The target is a helix-turn-helix transcriptional regulator from Priestia, possibly a single domain of it: MKEFKLRGKVVRMARILKSIKGRELADRTGISYRYLSKIELEERSVSVRNEFKLIREFRELGISEAELLALTLIVNYQKSEVQ

The starting binder is an antibody Fv with a heavy and a light chain: VH: EVQLQQSGAELVKPGASVKLSCTASGFTLTSQYIHWVKQRPEQGLEWIGRIFPYDSITKYDPKFQGKATITADTSSNTAYLQLSSLTSEDTAVYYCARSFADGYWGQGTTLTVSS VL: DIVLTQSQKFMSTSVGDRVSVTCKASQNVNSFLAWYQQKPGQSPKALIYSASNRISGVPDRFTGSGSGTDFTLTISNVQSEDLAEYFCQQSRSTPYTFGGGTKLEIK

Predicted complex (target, then binder):
């Protein structure tokens, strides 16, 4: 059961932690590099389809859904504290 | 429990086609990559391809282009591997697997192509 | 295609020993390397993903290490049930590929 919405900022953080380039992640997911770049900058939201693809690819890269949730909570908490 | 249940052994003649199935229980296929792998004793394990059932987008090893067709039916929670124009080289055990990172493989389906 | 080479096709060891199975990739695969165990008559079972992450339920005597091109699966305190063939597998790029396997015999 999914307990969070995947943020573009988390996508960028997760791929950098695994030393994967944006173009490599784009190739692996089938998401265009330009669109993935906009997702990471949070200029575009992550669709349900792309969220599934990204979550699965991060699992392949060794980042579990629980770890993605932890990153998401940290990002959301930091944003809340700044406001 | 997470399980991948594969269809039973097949004995088929050269030139025919066969469709192997892989049914998931304990999880929904829709959000998972499903991979197909061929195993022969002398040639080891060979990745055939994968499907992302949500949008049915596939990737294949070029060696299996035209030989293998991977599909999925999310309503029945089942993935399929179709093999066409069968030859003796297609005799093997075929596995489906969820994500290589989580350890769930089907039990395998033995395909024998014999005249 | 990225070729994975397991230079030792057969290894023999004893209960209680420490053994290391090696895997060398023809190109950098970062950490996108998994290890599988296949016991006679069974389907493969994942042990390690992302080079060093143990799959849930896998005993901690199984340890993965390495990155880039050189990877090792270490089995400490070998048990009789570890009789199996061990494969590495890369998921850096398609087609995903497997090593040729290492058969472990327990004396």
């Amino acid at each position: 059961m999914k307990e969070f919405k995947l943020r573009g900022k988390v996508v960028r953080m997760a791929r950098i932690l695994k030393s994967i380039k944006g173009r490599e992640l784009a190739d692996r997911t089938g998401i265009s590099y330009r669109y993935l770049s906009k997702i990471e900058l949070e200029e575009r939201s992550v669709s349900v389809r792309n969220e599934f693809k990204l979550i699965r690819e991060f699992r392949e890269l060794g980042i579990s859904e629980a770890e993605l949730l932890a990153l998401t909570l940290i990002v959301n908490y930091q944003k809340s504290e700044v406001q | 429990e997470v399980q991948l249940q594969q269809s039973g052994a097949e004995l088929v003649k050269p030139g025919a086609s066969v469709k192997l199935s892989c049914t998931a229980s304990g999880f929904t296929l829709t959000s998972q990559y499903i991979h197909w792998v061929k195993q022969r004793p002398e040639q080891g394990l060979e990745w055939i391809g994968r499907i992302f059932p949500y949008d049915s987008i596939t990737k294949y090893d070029p060696k299996f282009q035209g030989k293998a067709t991977i599909t999925a039916d999310t309503s029945s929670n089942t993935a399929y591997l179709q093999l066409s124009s069968l030859t003796s080289e297609d005799t093997a055990v075929y596995y489906c697997a969820r994500s290589f990172a989580d350890g769930y493989w089907g039990q395998g389906t033995t395909l024998t192509v014999s005249s | 295609d990225i070729v994975l080479t397991q230079s030792q096709k057969f290894m023999s060891t004893s209960v209680g020993d420490r053994v290391s199975v090696t895997c060398k990739a023809s190109q950098n695969v970062n950490s996108f390397l998994a290890w599988y165990q296949q016991k006679p008559g069974q389907s493969p079972k994942a042990l390690i993903y992302s080079a060093s992450n143990r799959i849930s339920g896998v005993p901690d005597r199984f340890t993965g290490s390495g990155s880039g091109t050189d990877f090792t699966l270490t089995i400490s305190n070998v048990q009789s049930e570890d009789l199996a063939e061990y494969f590495c597998q890369q998921s850096r790029s398609t087609p995903y590929t497997f090593g040729g396997g290492t058969k472990l015999e327990i004396k």

The site is mostly helical and rich in charged residues. It spans target Lys18 to Gly30, Val48 to Ser64, and Glu67. Residues are numbered sequentially along each chain, not by an antibody scheme. All structures and binding outcomes here are computed predictions, not measurements.

The first candidate makes the swap heavy Ile57Glu in CDR-H2. The starting design cannot be placed reliably on the target, so Ile57 has no known contacts. Predicted binding is improved, and this becomes the best design so far. The glutamate forms a salt bridge with target Lys53, which may help settle the loop, though the start offers no pose for comparison.

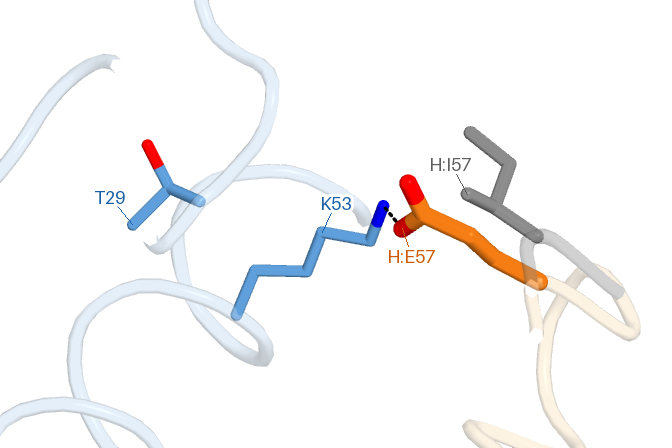
Heavy Ile57Glu beside target Thr29 and Lys53, with the old side chain gray, the new one orange and the target's residues blue. Only one of the repeated predictions is pictured each time, with dashes for its possible hydrogen bonds; only those that persist from model to model count as bonds in the text.

Light Arg92Ile replaces a CDR-L3 arginine that makes a salt bridge with target Glu24 and a backbone hydrogen bond to target Arg28. The modelled interaction gets weaker, and the swap is dropped. The pose becomes uncertain. Isoleucine cannot pair with Glu24, so the lost charge is a likely cause.

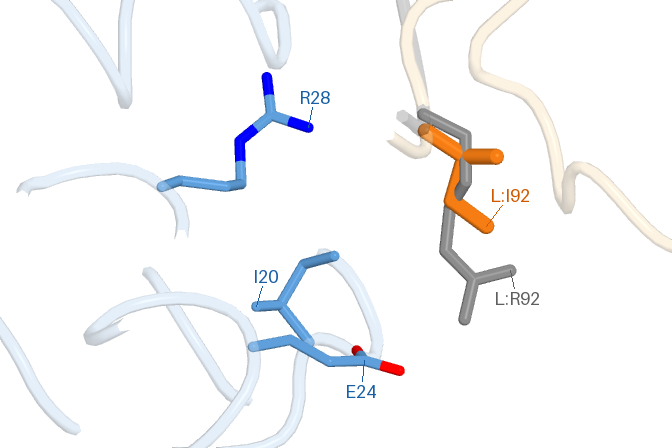
Light Arg92Ile with target Ile20, Glu24 and Arg28.

In CDR-L2, light Ser50Glu changes a serine that hydrogen-bonds to target Lys18. The candidate scores below the best design so far and is set aside. The glutamate lies against Lys18 and forms a salt bridge with it, and heavy Lys59 gains contact with target Arg28, but heavy Phe100 loses its backbone hydrogen bond to target Glu60. The longer side chain may reach its partner at the cost of the fit elsewhere.

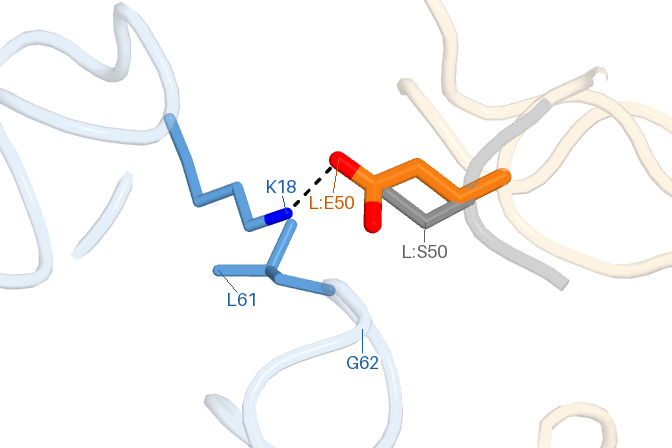
Light Ser50Glu with target Lys18, Leu61 and Gly62.

Heavy His35Arg and heavy Asp55Ser come together. His35, in CDR-H1, hydrogen-bonds to target Glu60, while Asp55, in CDR-H2, rests against target Arg49 in a salt bridge. The pair is predicted to diminish binding and is not kept. No dependable pose remains. Arginine may be too large for position 35, and serine lacks the charge to answer Arg49, but the effects cannot be separated.

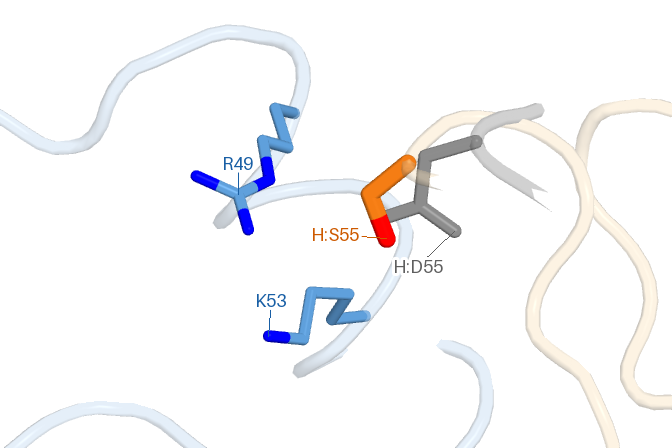
Heavy Asp55Ser with target Arg49 and Lys53.

Heavy Asp55Asn alters the same partner of target Arg49, this time alone. The modelled interface deteriorates sharply, so aspartate stays. Again the binder has no settled placement. Asparagine is nearly the same shape but neutral, which points to the negative charge as what matters here.

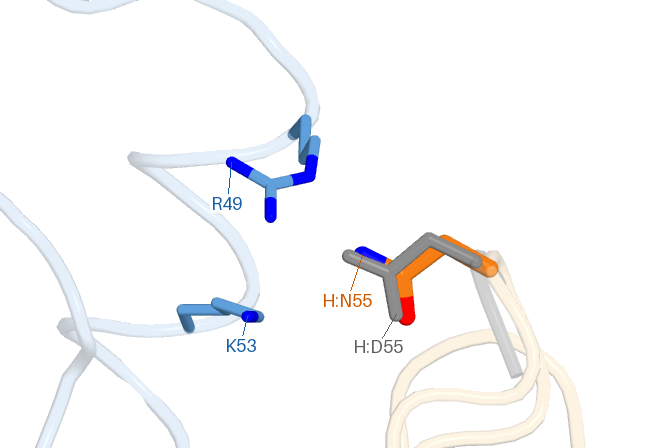
Heavy Asp55Asn, laid onto the earlier design's pose, with target Arg49 and Lys53.

Heavy Glu57Leu exchanges the glutamate paired with target Lys53 for a hydrophobic residue. Predicted binding is essentially unchanged, and glutamate is retained. Leucine only grazes target Thr29, Gly30 and Lys53. Heavy Lys59 and light Tyr96 gain contacts with target Arg28, while heavy Tyr54 and Phe100 lose theirs with target Val48 and Glu60, respectively. The salt bridge thus seems dispensable, and the contacts do not explain why leucine does as well as glutamate when isoleucine does not.

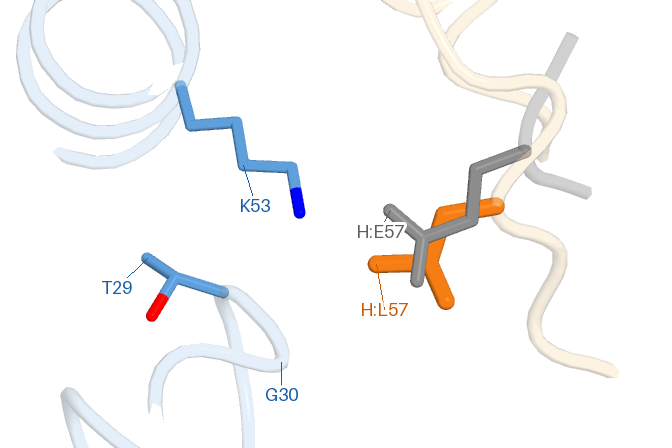
Heavy Glu57Leu with target Thr29, Gly30 and Lys53.

The next candidate combines heavy Ser31Phe in CDR-H1 with heavy Ala101Pro in CDR-H3. Ser31 touches target Phe52 and makes a backbone hydrogen bond to target Arg56, and Ala101 sits against target Arg59. The modelled interaction gets much stronger, and both swaps carry forward. Phe31 keeps the serine's contacts and also covers target Val48, as heavy Tyr54 withdraws from Val48 and Phe52. Pro101 stays against Arg59. Heavy Arg50 gains a salt bridge with target Glu60, which heavy Tyr33 stops touching, and heavy Lys59 and light Tyr96 engage target Arg28. Better cover of a hydrophobic patch and a stiffer CDR-H3 could each contribute.

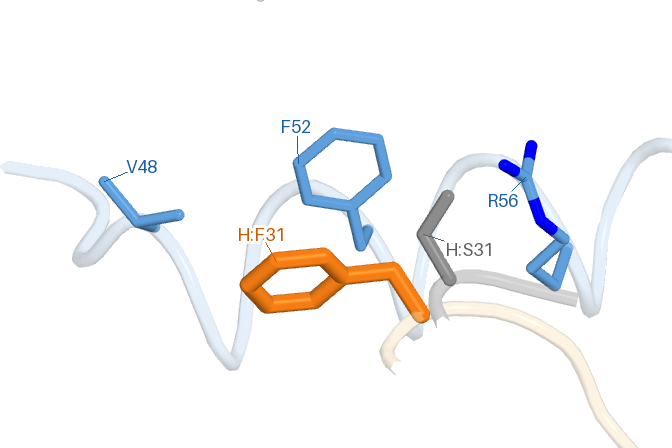
Heavy Ser31Phe with target Val48, Phe52 and Arg56.

Heavy Phe31Gln and heavy Tyr54Pro replace the ring over target Val48 and Phe52 and a CDR-H2 tyrosine that leans on target Arg49. Predicted binding is reduced, and neither is adopted. Gln31 still meets Phe52 but not Val48, and Pro54 hardly reaches Arg49. Heavy Asp55 loses its salt bridge with Arg49, and light Ser50 shifts its hydrogen bond from target Lys18 to the backbone of Gly62. Either a more polar position 31 or a proline-distorted loop could be responsible.

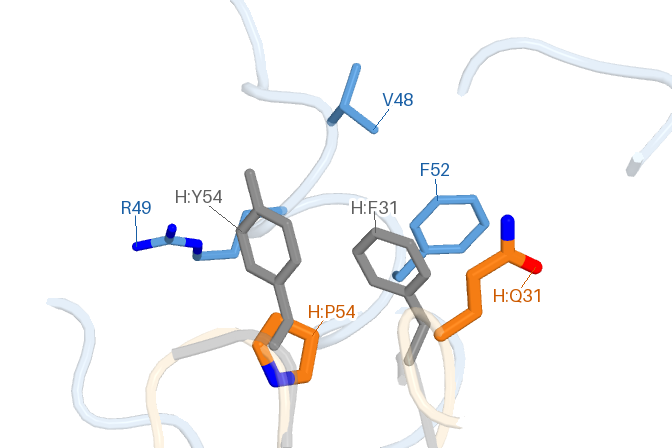
Heavy Phe31Gln and Tyr54Pro with target Val48, Arg49 and Phe52.

Light Thr94Phe changes a CDR-L3 threonine with no lasting contact to the target. The swap is predicted to boost binding and joins the best design so far. The new ring lies against target Arg28. Aromatic faces suit arginine's flat, charged head and long stem, so the gain probably comes from this added contact.

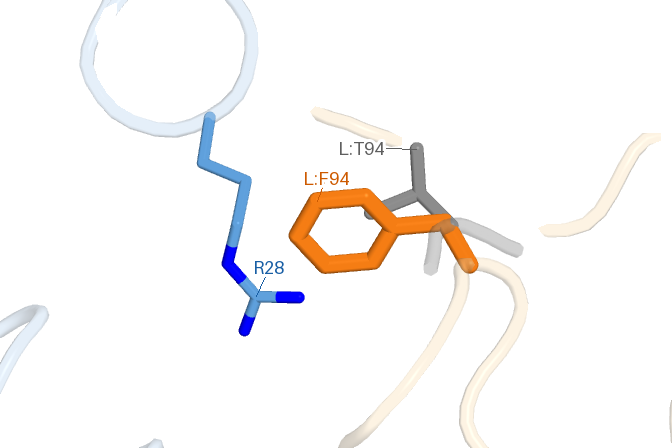
Light Thr94Phe with target Arg28.

Heavy Ser99Asp is tried with light Ser91Tyr. Ser99, in CDR-H3, only brushes target Arg56 and Glu60. Ser91, in CDR-L3, hydrogen-bonds to the backbone of Glu60 and through its own backbone to target Arg28. The modelled interface deteriorates, and both serines stay. Asp99 forms a salt bridge with Arg56 and heavy Glu57 settles against target Lys53, but Tyr91 loses the bond to Glu60. Heavy Phe31 also lets go of Val48 and Arg56, and heavy Gln32 no longer lies against Arg56. The new charge pair seems not to repay the disturbance.

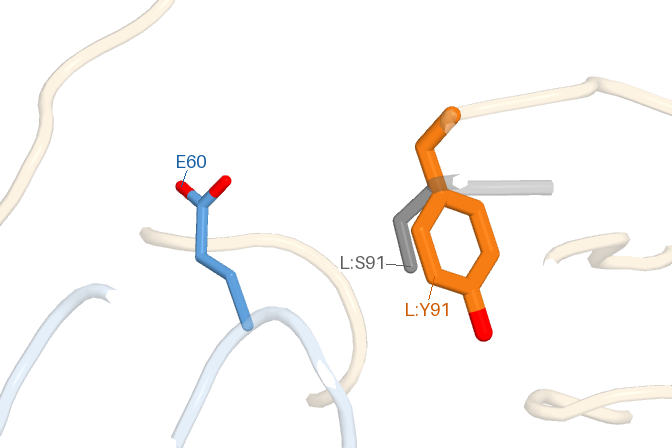
Light Ser91Tyr with target Glu60.

Heavy Phe31Asn and light Phe94Thr replace one ring that now spans target Val48, Arg49 and Phe52 and another that rests on target Arg28. The candidate scores far below the best design so far and is discarded. Of that patch Asn31 touches only Phe52, which heavy Tyr54 now also meets. Thr94 has no stable partner, and light Tyr96 no longer lies against target Glu60. Threonine is already known to do worse at 94, and a small polar residue at 31 probably adds to the loss.

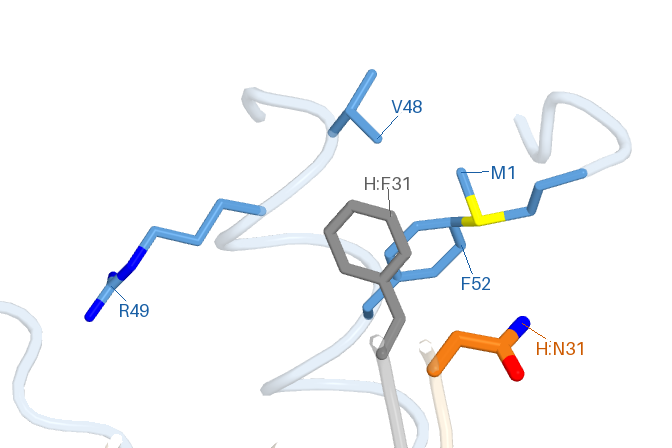
Heavy Phe31Asn with target Met1, Val48, Arg49 and Phe52.

Heavy Phe31Gly and heavy Gln32Ser change the same CDR-H1 ring and its neighbor, which lies along target Arg56 and hydrogen-bonds to it. Predicted binding is greatly reduced, so the loop stays as it was. Gly31 keeps only the backbone bond to Arg56, and Ser32 scarcely reaches that residue. Heavy Tyr54 picks up target Phe52, but this apparently cannot replace the surface that the larger side chains covered.

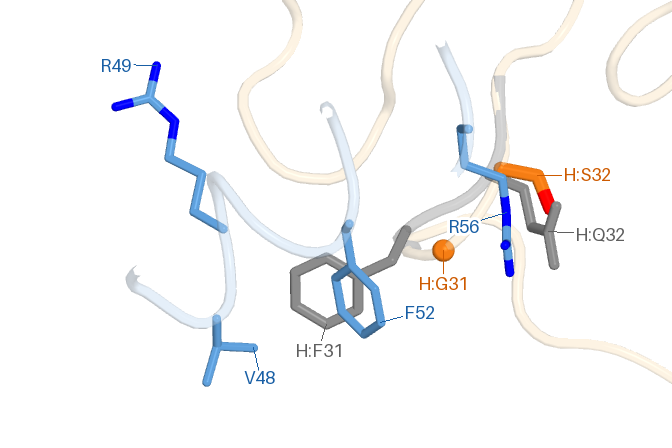
Heavy Phe31Gly and Gln32Ser with target Val48, Arg49, Phe52 and Arg56.

Heavy Phe100Leu is paired with light Ser93Asn. Phe100, in CDR-H3, makes a backbone hydrogen bond to target Glu60, and Ser93, in CDR-L3, has only a glancing contact with target Arg28. The candidate scores about level with the best design so far, which stands. Leu100 just skims Glu60, and Asn93 is as marginal as the serine. Neither side chain appears to carry much of the interface.

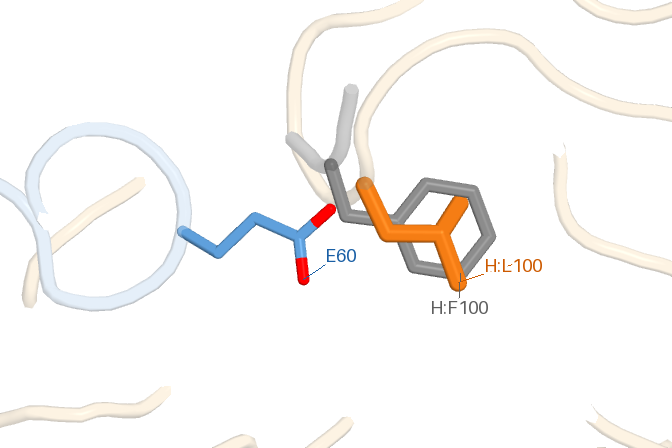
Heavy Phe100Leu with target Glu60.

Heavy Arg50Lys alters a CDR-H2 arginine that forms salt bridges with target Glu57 and Glu60. It also hydrogen-bonds to the backbone of target Arg28, close to that residue's like charge. The modelled interaction is about as strong as before, and arginine remains. Lysine keeps the salt bridges, shedding both the hydrogen bond and the repulsion. Heavy Glu57 gains a salt bridge with target Arg49, while heavy Gln32 and Phe100 lose contacts. A positive charge within reach of the glutamates seems to be the main need.

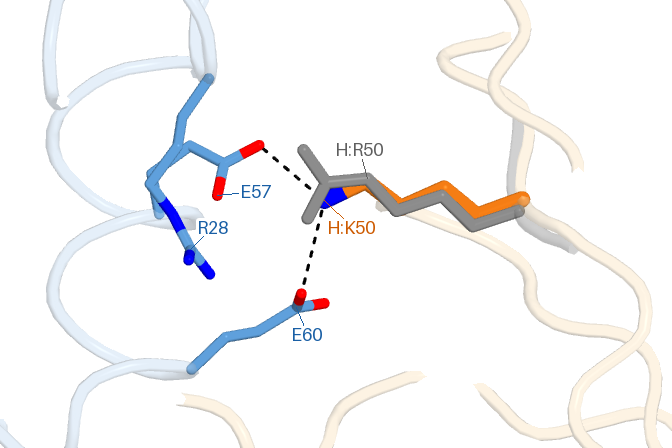
Heavy Arg50Lys with target Arg28, Glu57 and Glu60.

Heavy Lys59Met comes with light Ser50Arg. Lys59, in CDR-H2, hydrogen-bonds to the backbone of target Asp27 and lies along Arg28, while Ser50 bonds to target Lys18 and touches Gly62. The modelled interaction gets weaker, and the pair is left behind. Met59 makes only faint contact. Arg50 reaches target Glu67 for a salt bridge and bonds to the Gly62 backbone, but brings positive charge up against Lys18. Heavy Tyr33 also loses its hydrogen bond to target Glu57. Either the repulsion or the missing lysine contacts may outweigh the gains.

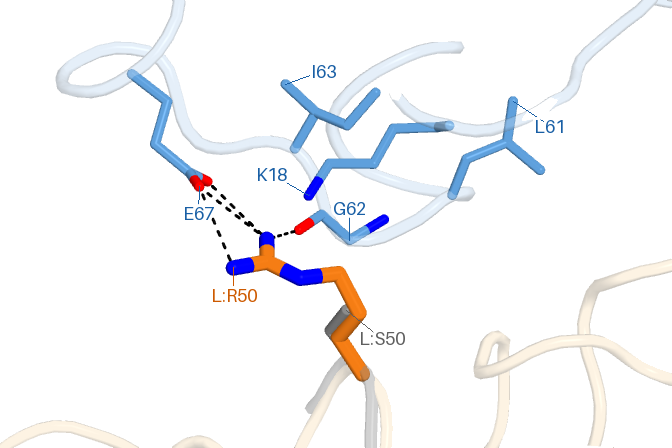
Light Ser50Arg with target Lys18, Leu61, Gly62, Ile63 and Glu67.

Heavy Arg50His and light Tyr96Lys both involve target Glu60. The arginine pairs with it and with target Glu57, and the CDR-L3 tyrosine lies against it and hydrogen-bonds to it and to target Arg28. The swaps are predicted to diminish binding severely and are not kept. His50 holds no regular contact, and Lys96 retains only Glu60, through a salt bridge. Heavy Tyr33 and His35 lose their hydrogen bonds to the glutamates. One relocated charge seems a poor substitute for this polar network.

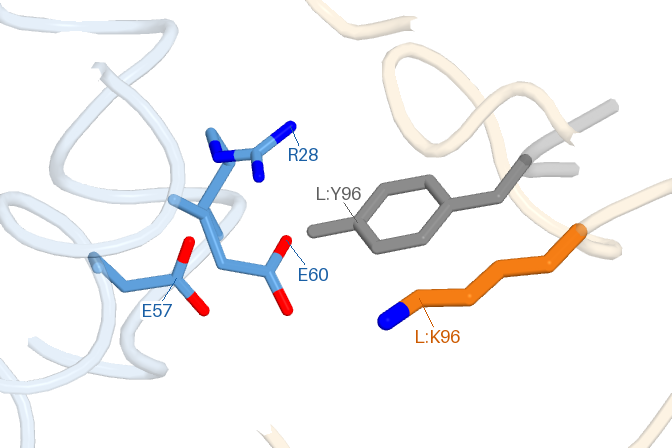
Light Tyr96Lys with target Arg28, Glu57 and Glu60.

Heavy Phe31Leu and light Ser50Asp change the ring on target Val48, Arg49 and Phe52 and the serine beside target Lys18 and Gly62. The modelled interface improves, and both enter the best design so far. Leu31 gives up Arg49 but keeps Val48, Phe52 and the backbone bond to Arg56. Asp50 forms a salt bridge with Lys18 while still touching Gly62, and heavy Arg50 no longer crowds the charge of target Arg28. Leucine may be hydrophobic enough for the patch, and aspartate may fit where the longer glutamate did not, though neither is tested alone.

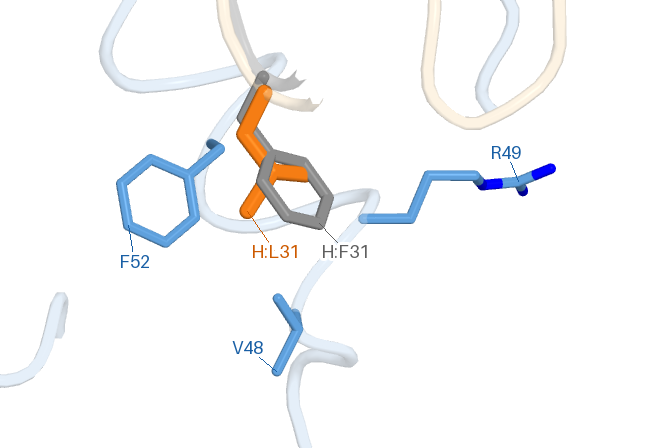
Heavy Phe31Leu with target Val48, Arg49 and Phe52.

Light Phe32His replaces a CDR-L1 ring nestled against target Lys18, Ile20 and Leu61. Predicted binding is about the same, and phenylalanine stays. Histidine keeps those contacts and adds hydrogen bonds to the backbones of Lys18 and Leu61. These may simply offset the cost of burying a more polar ring.

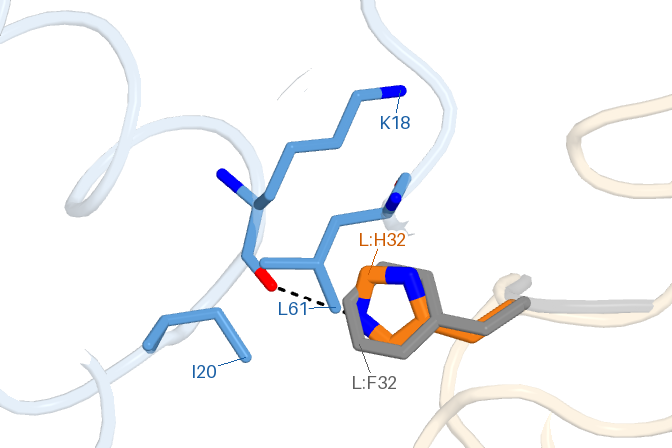
Light Phe32His with target Lys18, Ile20 and Leu61.

The best design overall carries heavy Ser31Leu, Ile57Glu and Ala101Pro with light Ser50Asp and Thr94Phe. Its predicted binding is greatly improved over the start, and its interface is modelled with confidence. Its sequence is: VH: EVQLQQSGAELVKPGASVKLSCTASGFTLTLQYIHWVKQRPEQGLEWIGRIFPYDSETKYDPKFQGKATITADTSSNTAYLQLSSLTSEDTAVYYCARSFPDGYWGQGTTLTVSS VL: DIVLTQSQKFMSTSVGDRVSVTCKASQNVNSFLAWYQQKPGQSPKALIYDASNRISGVPDRFTGSGSGTDFTLTISNVQSEDLAEYFCQQSRSFPYTFGGGTKLEIK

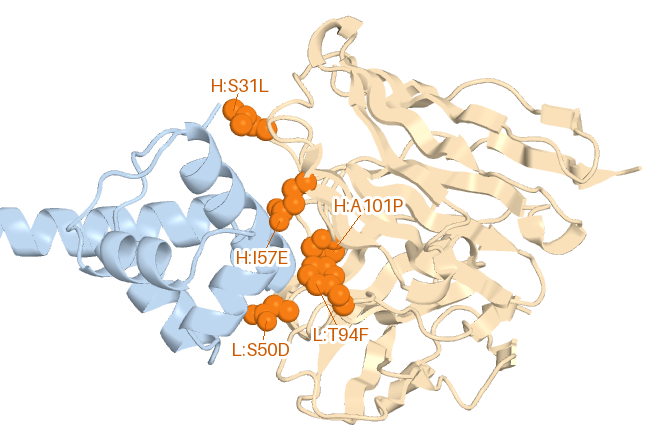
The whole final complex, with the target pale blue, the binder pale orange and the side chains that differ from the start as orange spheres.

The predictions favor a binder that matches this target's charges and covers its hydrophobic spots. The clearest charge preferences are aspartate at heavy 55, facing target Arg49 and Lys53, and arginine at light 92, facing target Glu24. Target Glu57 and Glu60 are best served by arginine or lysine at heavy 50, supported by heavy Tyr33 and His35 and light Ser91 and Tyr96. Target Arg28 favors an aromatic ring at light 94, with heavy Lys59 alongside.

The best-scoring designs put leucine or phenylalanine at heavy 31 over target Val48 and Phe52, with heavy Gln32 on target Arg56 and proline at heavy 101. Aspartate at light 50 appears to suit target Lys18, and light 32 accepts either ring tried. Heavy 57 takes glutamate or leucine, and heavy 100 and light 93 look tolerant.

The predictions argue against neutralizing heavy 55 or light 92, small or polar residues at heavy 31, and long charged side chains at light 50. They also discourage adding a salt bridge at the expense of existing contacts, since several candidates gain one and still score lower.